Nanobody variants against the antitoxin HicB

The nanobody covers a surface of the antitoxin HicB made of a helix with exposed hydrophobic side chains, an adjoining acidic loop and neighboring strands. All structures and outcomes here are computed rather than measured, so real binding may differ.

Target sequence: MKTSQMPRTLHARAYRDTGKWWTIEIPELTSTGPNGSTIIAIGGAVALKDVDQAARDLAAVWLDVDNDEITVEVTVELPEAAATMWAEANENEEHSREAAAAAARLRREAVQTLKKSGLTQADVARALGLSAQRISQLSH

Starting nanobody sequence: EVQLVESGGGLVQPGRSLTLSCAASGFPSDIMISGWYRQAPGKQRELVAAISRRSTYYADSVKGRFTISRDNAKNSIYLQMNSLRPEDTALYYCAAIERATGREYWGQGTQVTVSS

The two are predicted to dock like this:
Amino acid sequence: MKTSQMPRTLHARAYRDTGKWWTIEIPELTSTGPNGSTIIAIGGAVALKDVDQAARDLAAVWLDVDNDEITVEVTVELPEAAATMWAEANENEEHSREAAAAAARLRREAVQTLKKSGLTQADVARALGLSAQRISQLSH
Amino acid sequence: EVQLVESGGGLVQPGRSLTLSCAASGFPSDIMISGWYRQAPGKQRELVAAISRRSTYYADSVKGRFTISRDNAKNSIYLQMNSLRPEDTALYYCAAIERATGREYWGQGTQVTVSS
């Protein structure tokens, strides 16, 4: 008899605007308020390391199950300004990596072109203002 | 009619204890989840603790200090609050969600004030 059981998976968002606390929302878990409004399950944690456990505990009580019967995938949301800065930094790093690769390719091509035109390795080093070791690296 | 009536609030010194009680009556079906919320002036209402048949939840700020329990025979929900701090000062509300409809009901609240 198979004893493994796939846990239910819920989705939570955790965010921190200006306080020292992480707010945890589980939109899939609701109740109906006095005027028919929808109330979403909301909990919290002091530290980010505690968010996963807090979300699981909140979900377990809402669904009336044991903690090991539930999985909560928590998405940590950064403030918009920080998220934008981080995304721009990553994009700039990718562009820098691409530019460095292109520069390396062009330098190798330049050294090979000079050597084909008859310059010795020492001539190329002198002409480009680089060490002989650097020219050797660019030649292979 | 559904009623949740809190009692046990008051003024206490830091480090002391209080027990809040909530008597439930008139529910059309089983209570699925029972809990305590609190709201301090100018702040959002916060879930402090909740209990179902199989599980409990505690806000991180009260873990190890507060204990929720339920007595089904008396249809009552309790919050034992130990090692009280000034930041625990709030209006404490009993709440319950009934199984048949998923409706959430709230009591009127009982004030807890922690001050030296």
């Amino acid at each position: 008899m198979k004893t493994s059981q796939m846990p239910r998976t819920l989705h939570a968002r955790a965010y921190r605007d200006t306080g020292k606390w992480w707010t945890i929302e589980i939109p899939e878990l609701t109740s109906t308020g006095p005027n028919g409004s929808t109330i979403i399950a909301i909990g919290g944690a002091v530290a980010l390391k505690d968010v996963d456990q807090a979300a699981r505990d909140l979900a377990a009580v809402w669904l009336d199950v044991d903690n090991d019967e539930i999985t909560v995938e928590v998405t940590v949301e950064l403030p918009e300004a920080a998220a934008t800065m981080w995304a721009e930094a990553n994009e700039n790093e990718e562009h820098s990596r691409e530019a460095a690769a292109a520069a390396a390719r062009l330098r190798r091509e330049a050294v090979q072109t000079l050597k084909k035109s008859g310059l010795t390795q020492a001539d190329v080093a002198r002409a480009l203002g680089l060490s002989a070791q650097r020219i050797s690296q660019l030649s292979h | 009619e559904v009623q949740l009536v809190e009692s046990g609030g008051g003024l206490v010194q830091p480090g002391r204890s209080l027990t809040l009680s909530c008597a439930a009556s008139g529910f059309p079906s089983d209570i699925m989840i029972s809990g305590w919320y609190r709201q301090a002036p100018g702040k959002q209402r916060e879930l402090v603790a909740a209990i179902s048949r199989r599980s409990t939840y505690y806000a991180d700020s009260v873990k190890g200090r507060f204990t929720i329990s339920r007595d089904n025979a008396k249809n009552s929900i309790y919050l034992q609050m130990n090692s009280l701090r000034p930041e625990d000062t709030a209006l404490y509300y009993c709440a319950a969600i009934e199984r048949a409809t998923g409706r959430e009901y709230w009591g009127q609240g009982t004030q807890v004030t922690v001050s030296s």

Numbering is sequential along each chain, without an antibody scheme. Edits are always in the nanobody, and each trial is compared with the parent sequence, the best design so far.

Binder I51, in CDR2, only grazes target V61. If I51Y were the only difference from the parent sequence, would binding remain the same?

Prediction: No, it would decrease greatly. No reliable complex emerges. Tyrosine may be too bulky for a position that supports the loop.

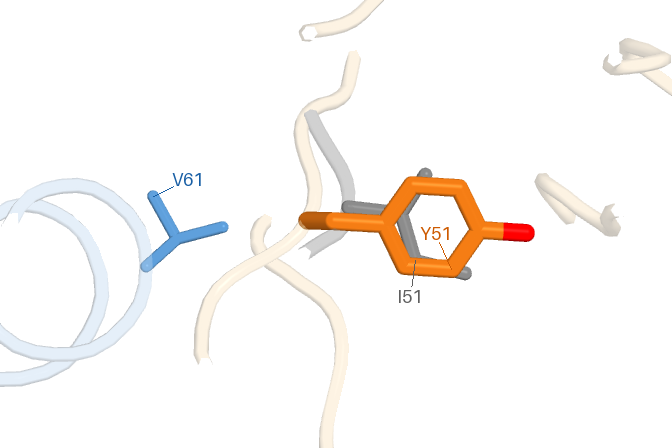
I51Y near target V61, laid onto the parent's pose, with the old side chain gray, the new one orange and the target blue. Here and below, any dashes link polar atoms that lie close in one sampled model; the text follows the consensus of the predictions, so the two can differ.

Binder S55, also in CDR2, rests against target A60 and V61 and hydrogen-bonds to the V65 backbone. Would the I51F/S55H variant outcompete the parent sequence?

Prediction: No, plausibly it would lose badly. Its placement becomes uncertain. Either ring could crowd the loop, but their effects cannot be separated.

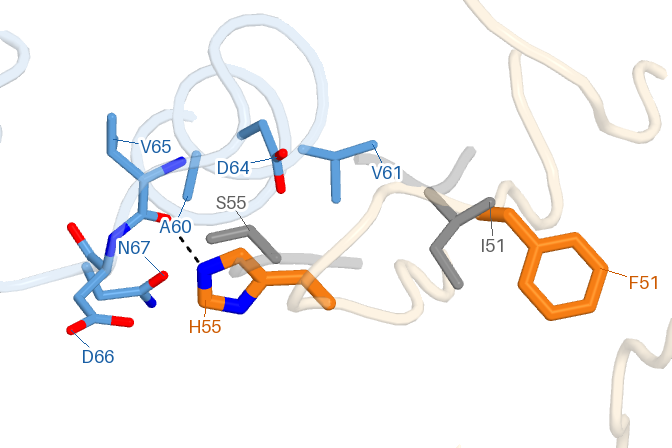
I51F/S55H with target A60, V61 and D64 through N67.

Binder M32 in CDR1 has no steady contact, while G102 in CDR3 pairs backbones with target T32. If I introduce M32Q/G102Q, does binding go down?

Prediction: No, it goes up, and both edits carry forward. Q32 hydrogen-bonds to the target W62 backbone, and Q102 keeps the pairing. The added bond may explain the gain, though neither edit is tested alone.

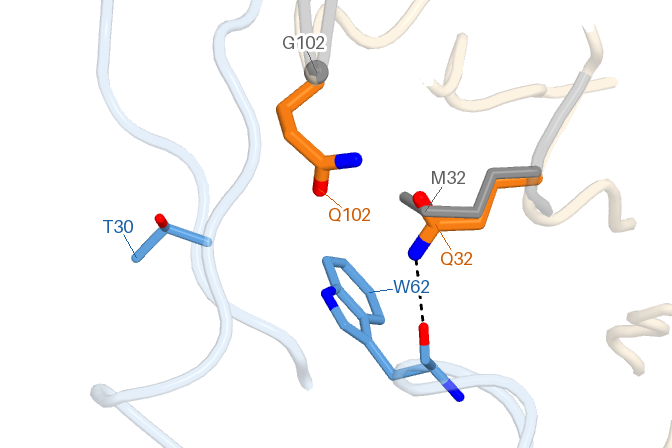
M32Q/G102Q with target T30 and W62.

Binder R53 in CDR2 hydrogen-bonds through its backbone to target D64. Is binding worse or better with R53N?

Prediction: Better, and the edit is kept. N53 retains that bond, adds another and packs against D64. Binder S55 trades its packing on target V61 for bonds to the A60 and V61 backbones. The short amide probably fits this helix end more closely.

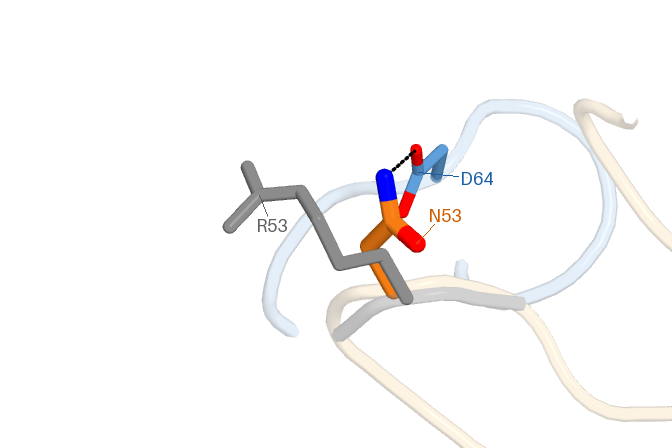
R53N with target D64.

Binder R54 in CDR2 contacts target D64 and V65 and forms salt bridges with D66 and E69. Does R54N strengthen, weaken or preserve binding?

Prediction: Weakens, by this estimate. N54 adds hydrogen bonds to target D64 but loses both salt bridges, suggesting that the acidic patch prefers a positive charge here.

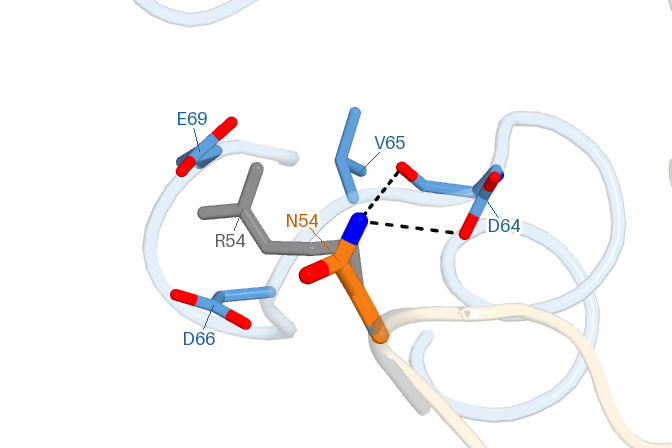
R54N with target D64, V65, D66 and E69.

Binder Q102 meets target T32 backbone to backbone. Would you agree that Q102Y makes a better binder?

Prediction: Disagree; it is about equal, and Q102 stays. Tyrosine keeps the same bond, which does not involve the side chain.

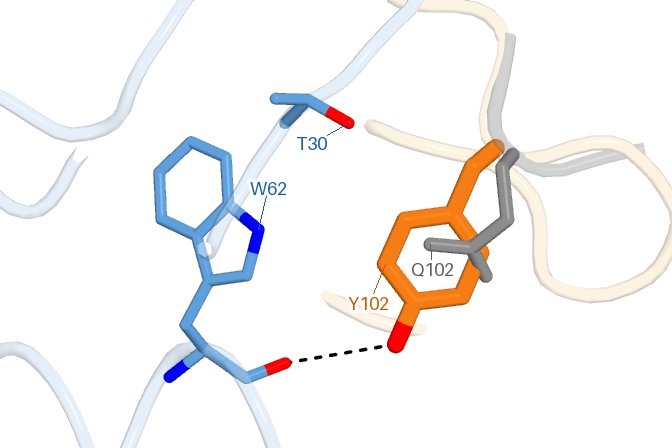
Q102Y with target T30 and W62.

Binder S52 in CDR2 nestles against target V61 and D64, hydrogen-bonding to both. With S52P as the only change, would binding remain the same?

Prediction: No, it would fall sharply. The model finds no convincing arrangement. Proline removes the hydroxyl and constrains the backbone, either of which could disrupt the loop's fit.

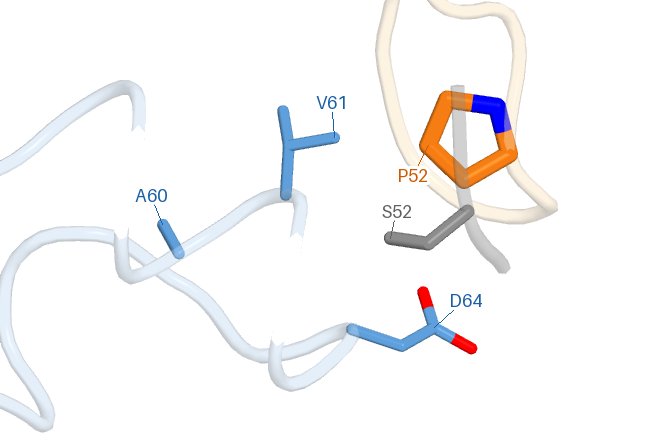
S52P with target A60, V61 and D64.

Binder I33 in CDR1 lies against target V61 and W62. Would the I33Y variant outcompete the parent sequence?

Prediction: Yes, plausibly it would, and it becomes the parent. Y33 touches the same pair, while binder S52 loses its bond to the target V61 backbone. The ring may cover this hydrophobic patch more fully, though the contacts alone do not explain the gain.

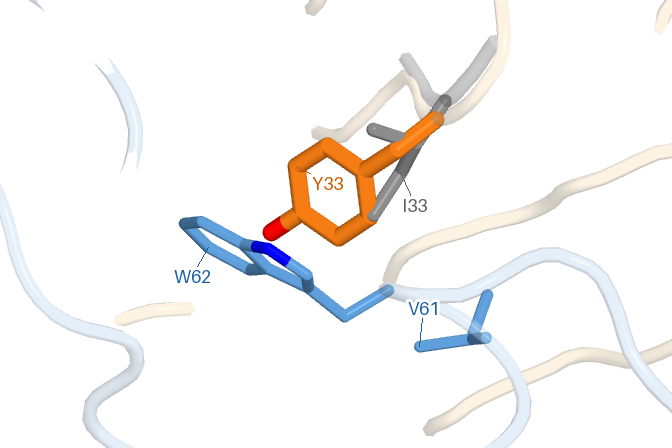
I33Y with target V61 and W62.

Binder Y33 covers target V61 and W62, and binder S55 now bonds to the target backbone at A60, V61 and V65. If I introduce Y33L/S55N, does binding go down?

Prediction: Yes, it drops. L33 keeps both partners, and N55 swaps the bond to target V61 for one to D64. The lost ring or the larger residue at 55 could be responsible.

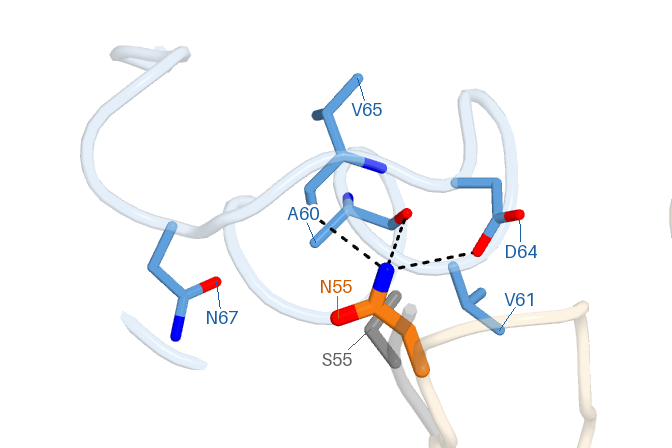
S55N with target A60, V61, D64, V65 and N67.

Binder Q32 bonds to the target backbone at W62, as binder S55 does at A60, V61 and V65. Is binding worse or better with Q32M/S55G?

Prediction: Much worse, with no dependable docked structure. Both polar side chains disappear, and glycine may loosen the loop, but each edit's share is unknown.

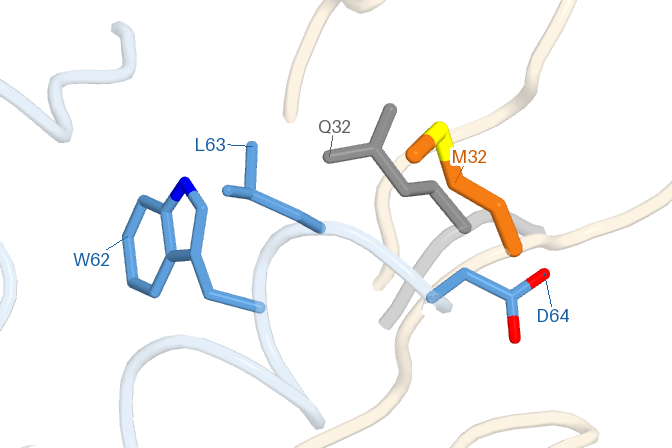
Q32M with target W62, L63 and D64.

Binder I97 in CDR3 touches target S31 and W62, while binder S55 holds the helix end. What is your best estimate for S55I/I97Y: stronger, weaker or preserved binding?

Prediction: Far weaker, by this estimate. The nanobody cannot be placed with confidence. Both side chains grow, so crowding at either site is plausible.

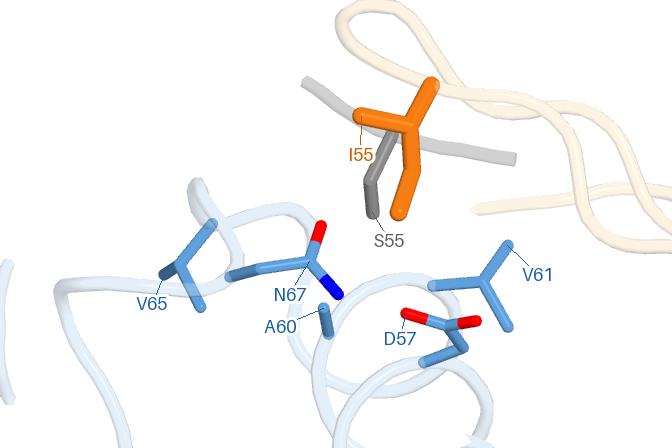
S55I with target D57, A60, V61, V65 and N67.

Binder R54 pairs its charge with target D66 and E69. Would you agree that R54T improves on the parent sequence?

Prediction: Disagree; it binds worse. T54 gains hydrogen bonds to target D64 and V65. As with asparagine, these apparently cannot replace the salt bridges.

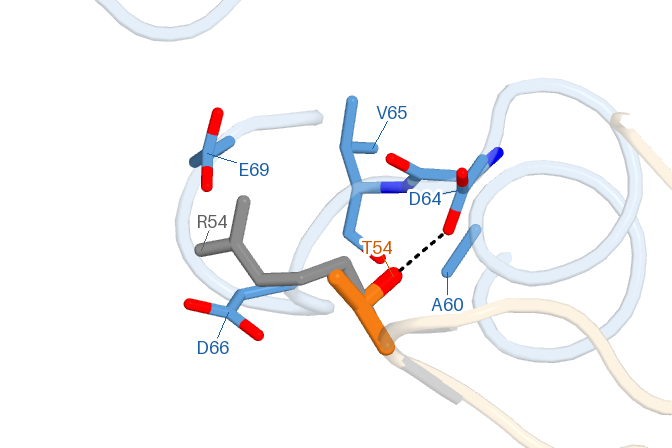
R54T with target A60, D64, V65, D66 and E69.

Binder Q102 shares a backbone bond with target T32. If Q102F were the only difference, would binding remain the same?

Prediction: No, it would decrease. The bond survives, and the contacts do not explain why phenylalanine costs something when tyrosine, in an earlier parent, does not.

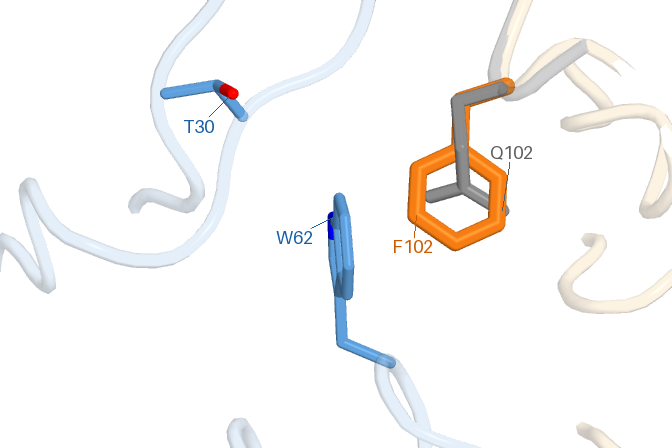
Q102F with target T30 and W62.

Binder I97 sits against target S31 and W62. Would the I97A variant outcompete the parent sequence?

Prediction: No, plausibly it would lose. A97 makes no lasting contact, and binder Y33 exchanges packing on target V61 for a bond to S31. Alanine seems too short to fill the space between strand and helix.

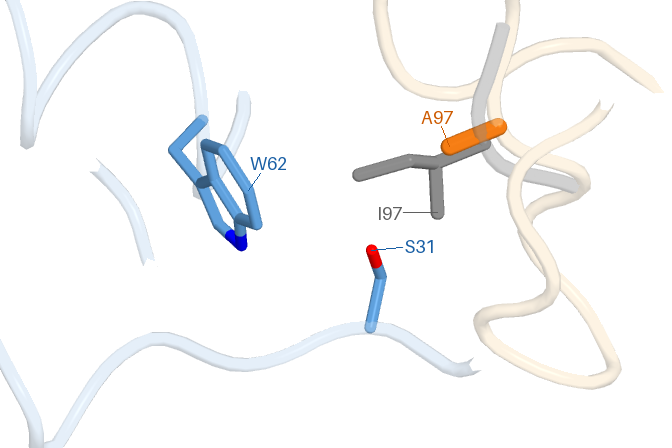
I97A with target S31 and W62.

Binder Q32 and I97 both contact target W62, and I97 also meets target S31. If I introduce Q32M/I97G, does binding go down?

Prediction: Yes, it drops steeply. M32 leans on target L63 without the hydrogen bond, and G97 has no stable partner. Both losses may contribute, and new packing elsewhere apparently fails to compensate.

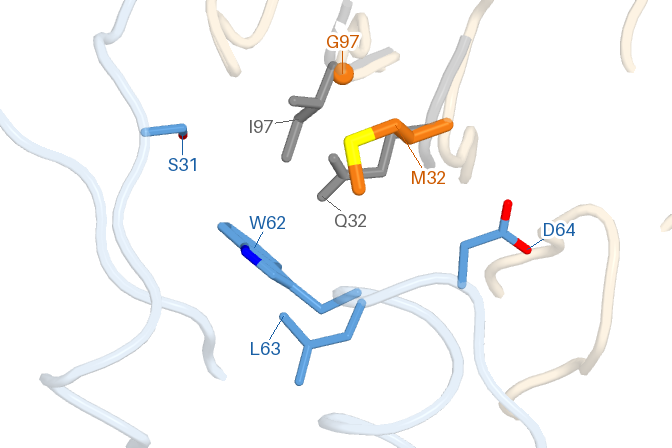
Q32M/I97G with target S31, W62, L63 and D64.

Binder Y57 in CDR2 spans target D57, L58 and V61 and bonds to the G44 backbone, while binder Y33 covers target V61 and W62. Is binding worse or better with Y33W/Y57T?

Prediction: Much worse. W33 keeps its partners, but T57 no longer reaches target G44 or L58. That lost reach is a likely cause, although tryptophan's bulk may also matter.

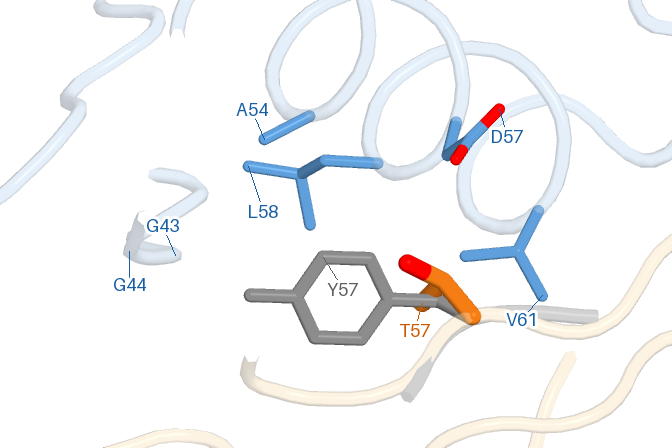
Y57T with target G43, G44, A54, D57, L58 and V61.

Binder T56 in CDR2 just brushes target D57 and V61. Would you estimate that T56R strengthens, weakens or preserves binding?

Prediction: Preserves it, by this estimate, and T56 stays. R56 only skims target V61, so this side chain probably contributes little to the interface.

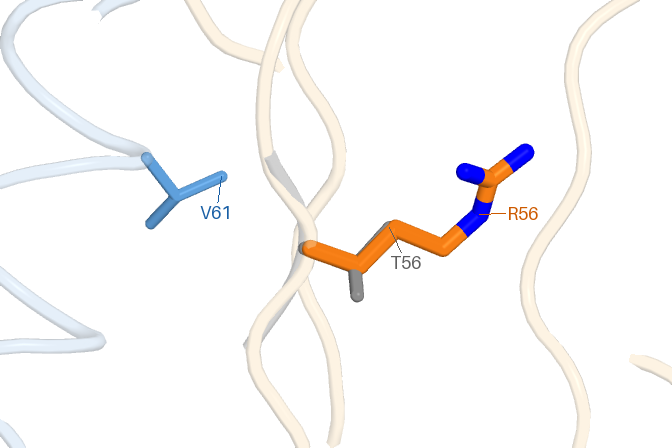
T56R with target V61.

Binder R54 lies along target D64 and V65 and reaches D66 and E69. Would you agree that R54A makes a better binder?

Prediction: Disagree; it binds worse. Alanine keeps the backbone bond to target D64 and the packing against V65. All three replacements lose the salt bridges, pointing to arginine's charge and reach as its advantage.

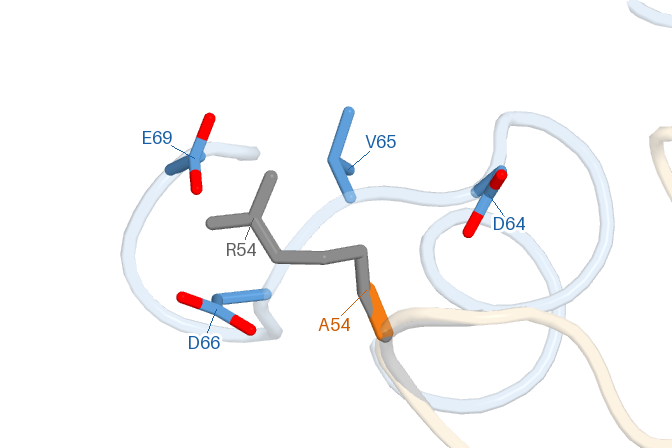
R54A with target D64, V65, D66 and E69.

The best design overall carries M32Q/I33Y/R53N/G102Q. It has a confidently modelled interface and is predicted to bind far better than the start.

Final sequence: EVQLVESGGGLVQPGRSLTLSCAASGFPSDIQYSGWYRQAPGKQRELVAAISNRSTYYADSVKGRFTISRDNAKNSIYLQMNSLRPEDTALYYCAAIERATQREYWGQGTQVTVSS

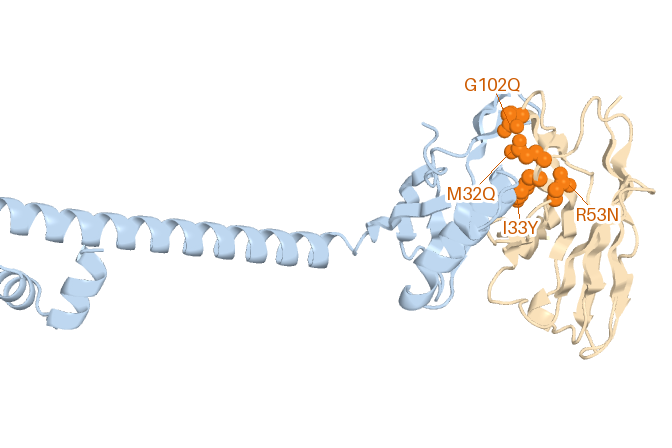
The final complex, with the target pale blue, the binder pale orange and side chains that differ from the start as orange spheres.

Against HicB, the predictions favor substantial hydrophobic or aromatic side chains around target V61 and W62: binder Y33, I97 and probably Y57. At the helix end and acidic loop, they favor small hydrogen-bonding residues, binder S52, N53 and S55, with R54 supplying a long, positive side chain for target D66 and E69. Binder Q32 adds a bond to the target W62 backbone, while binder Q102 and E104 pair backbones with target T32.

The predictions argue against removing the binder's charge at 54, shrinking 97, or placing proline at 52, tyrosine at 51 or phenylalanine at 102. Replacing Q32, S55 or Y57 also looks unfavorable, though that evidence comes only from combined edits.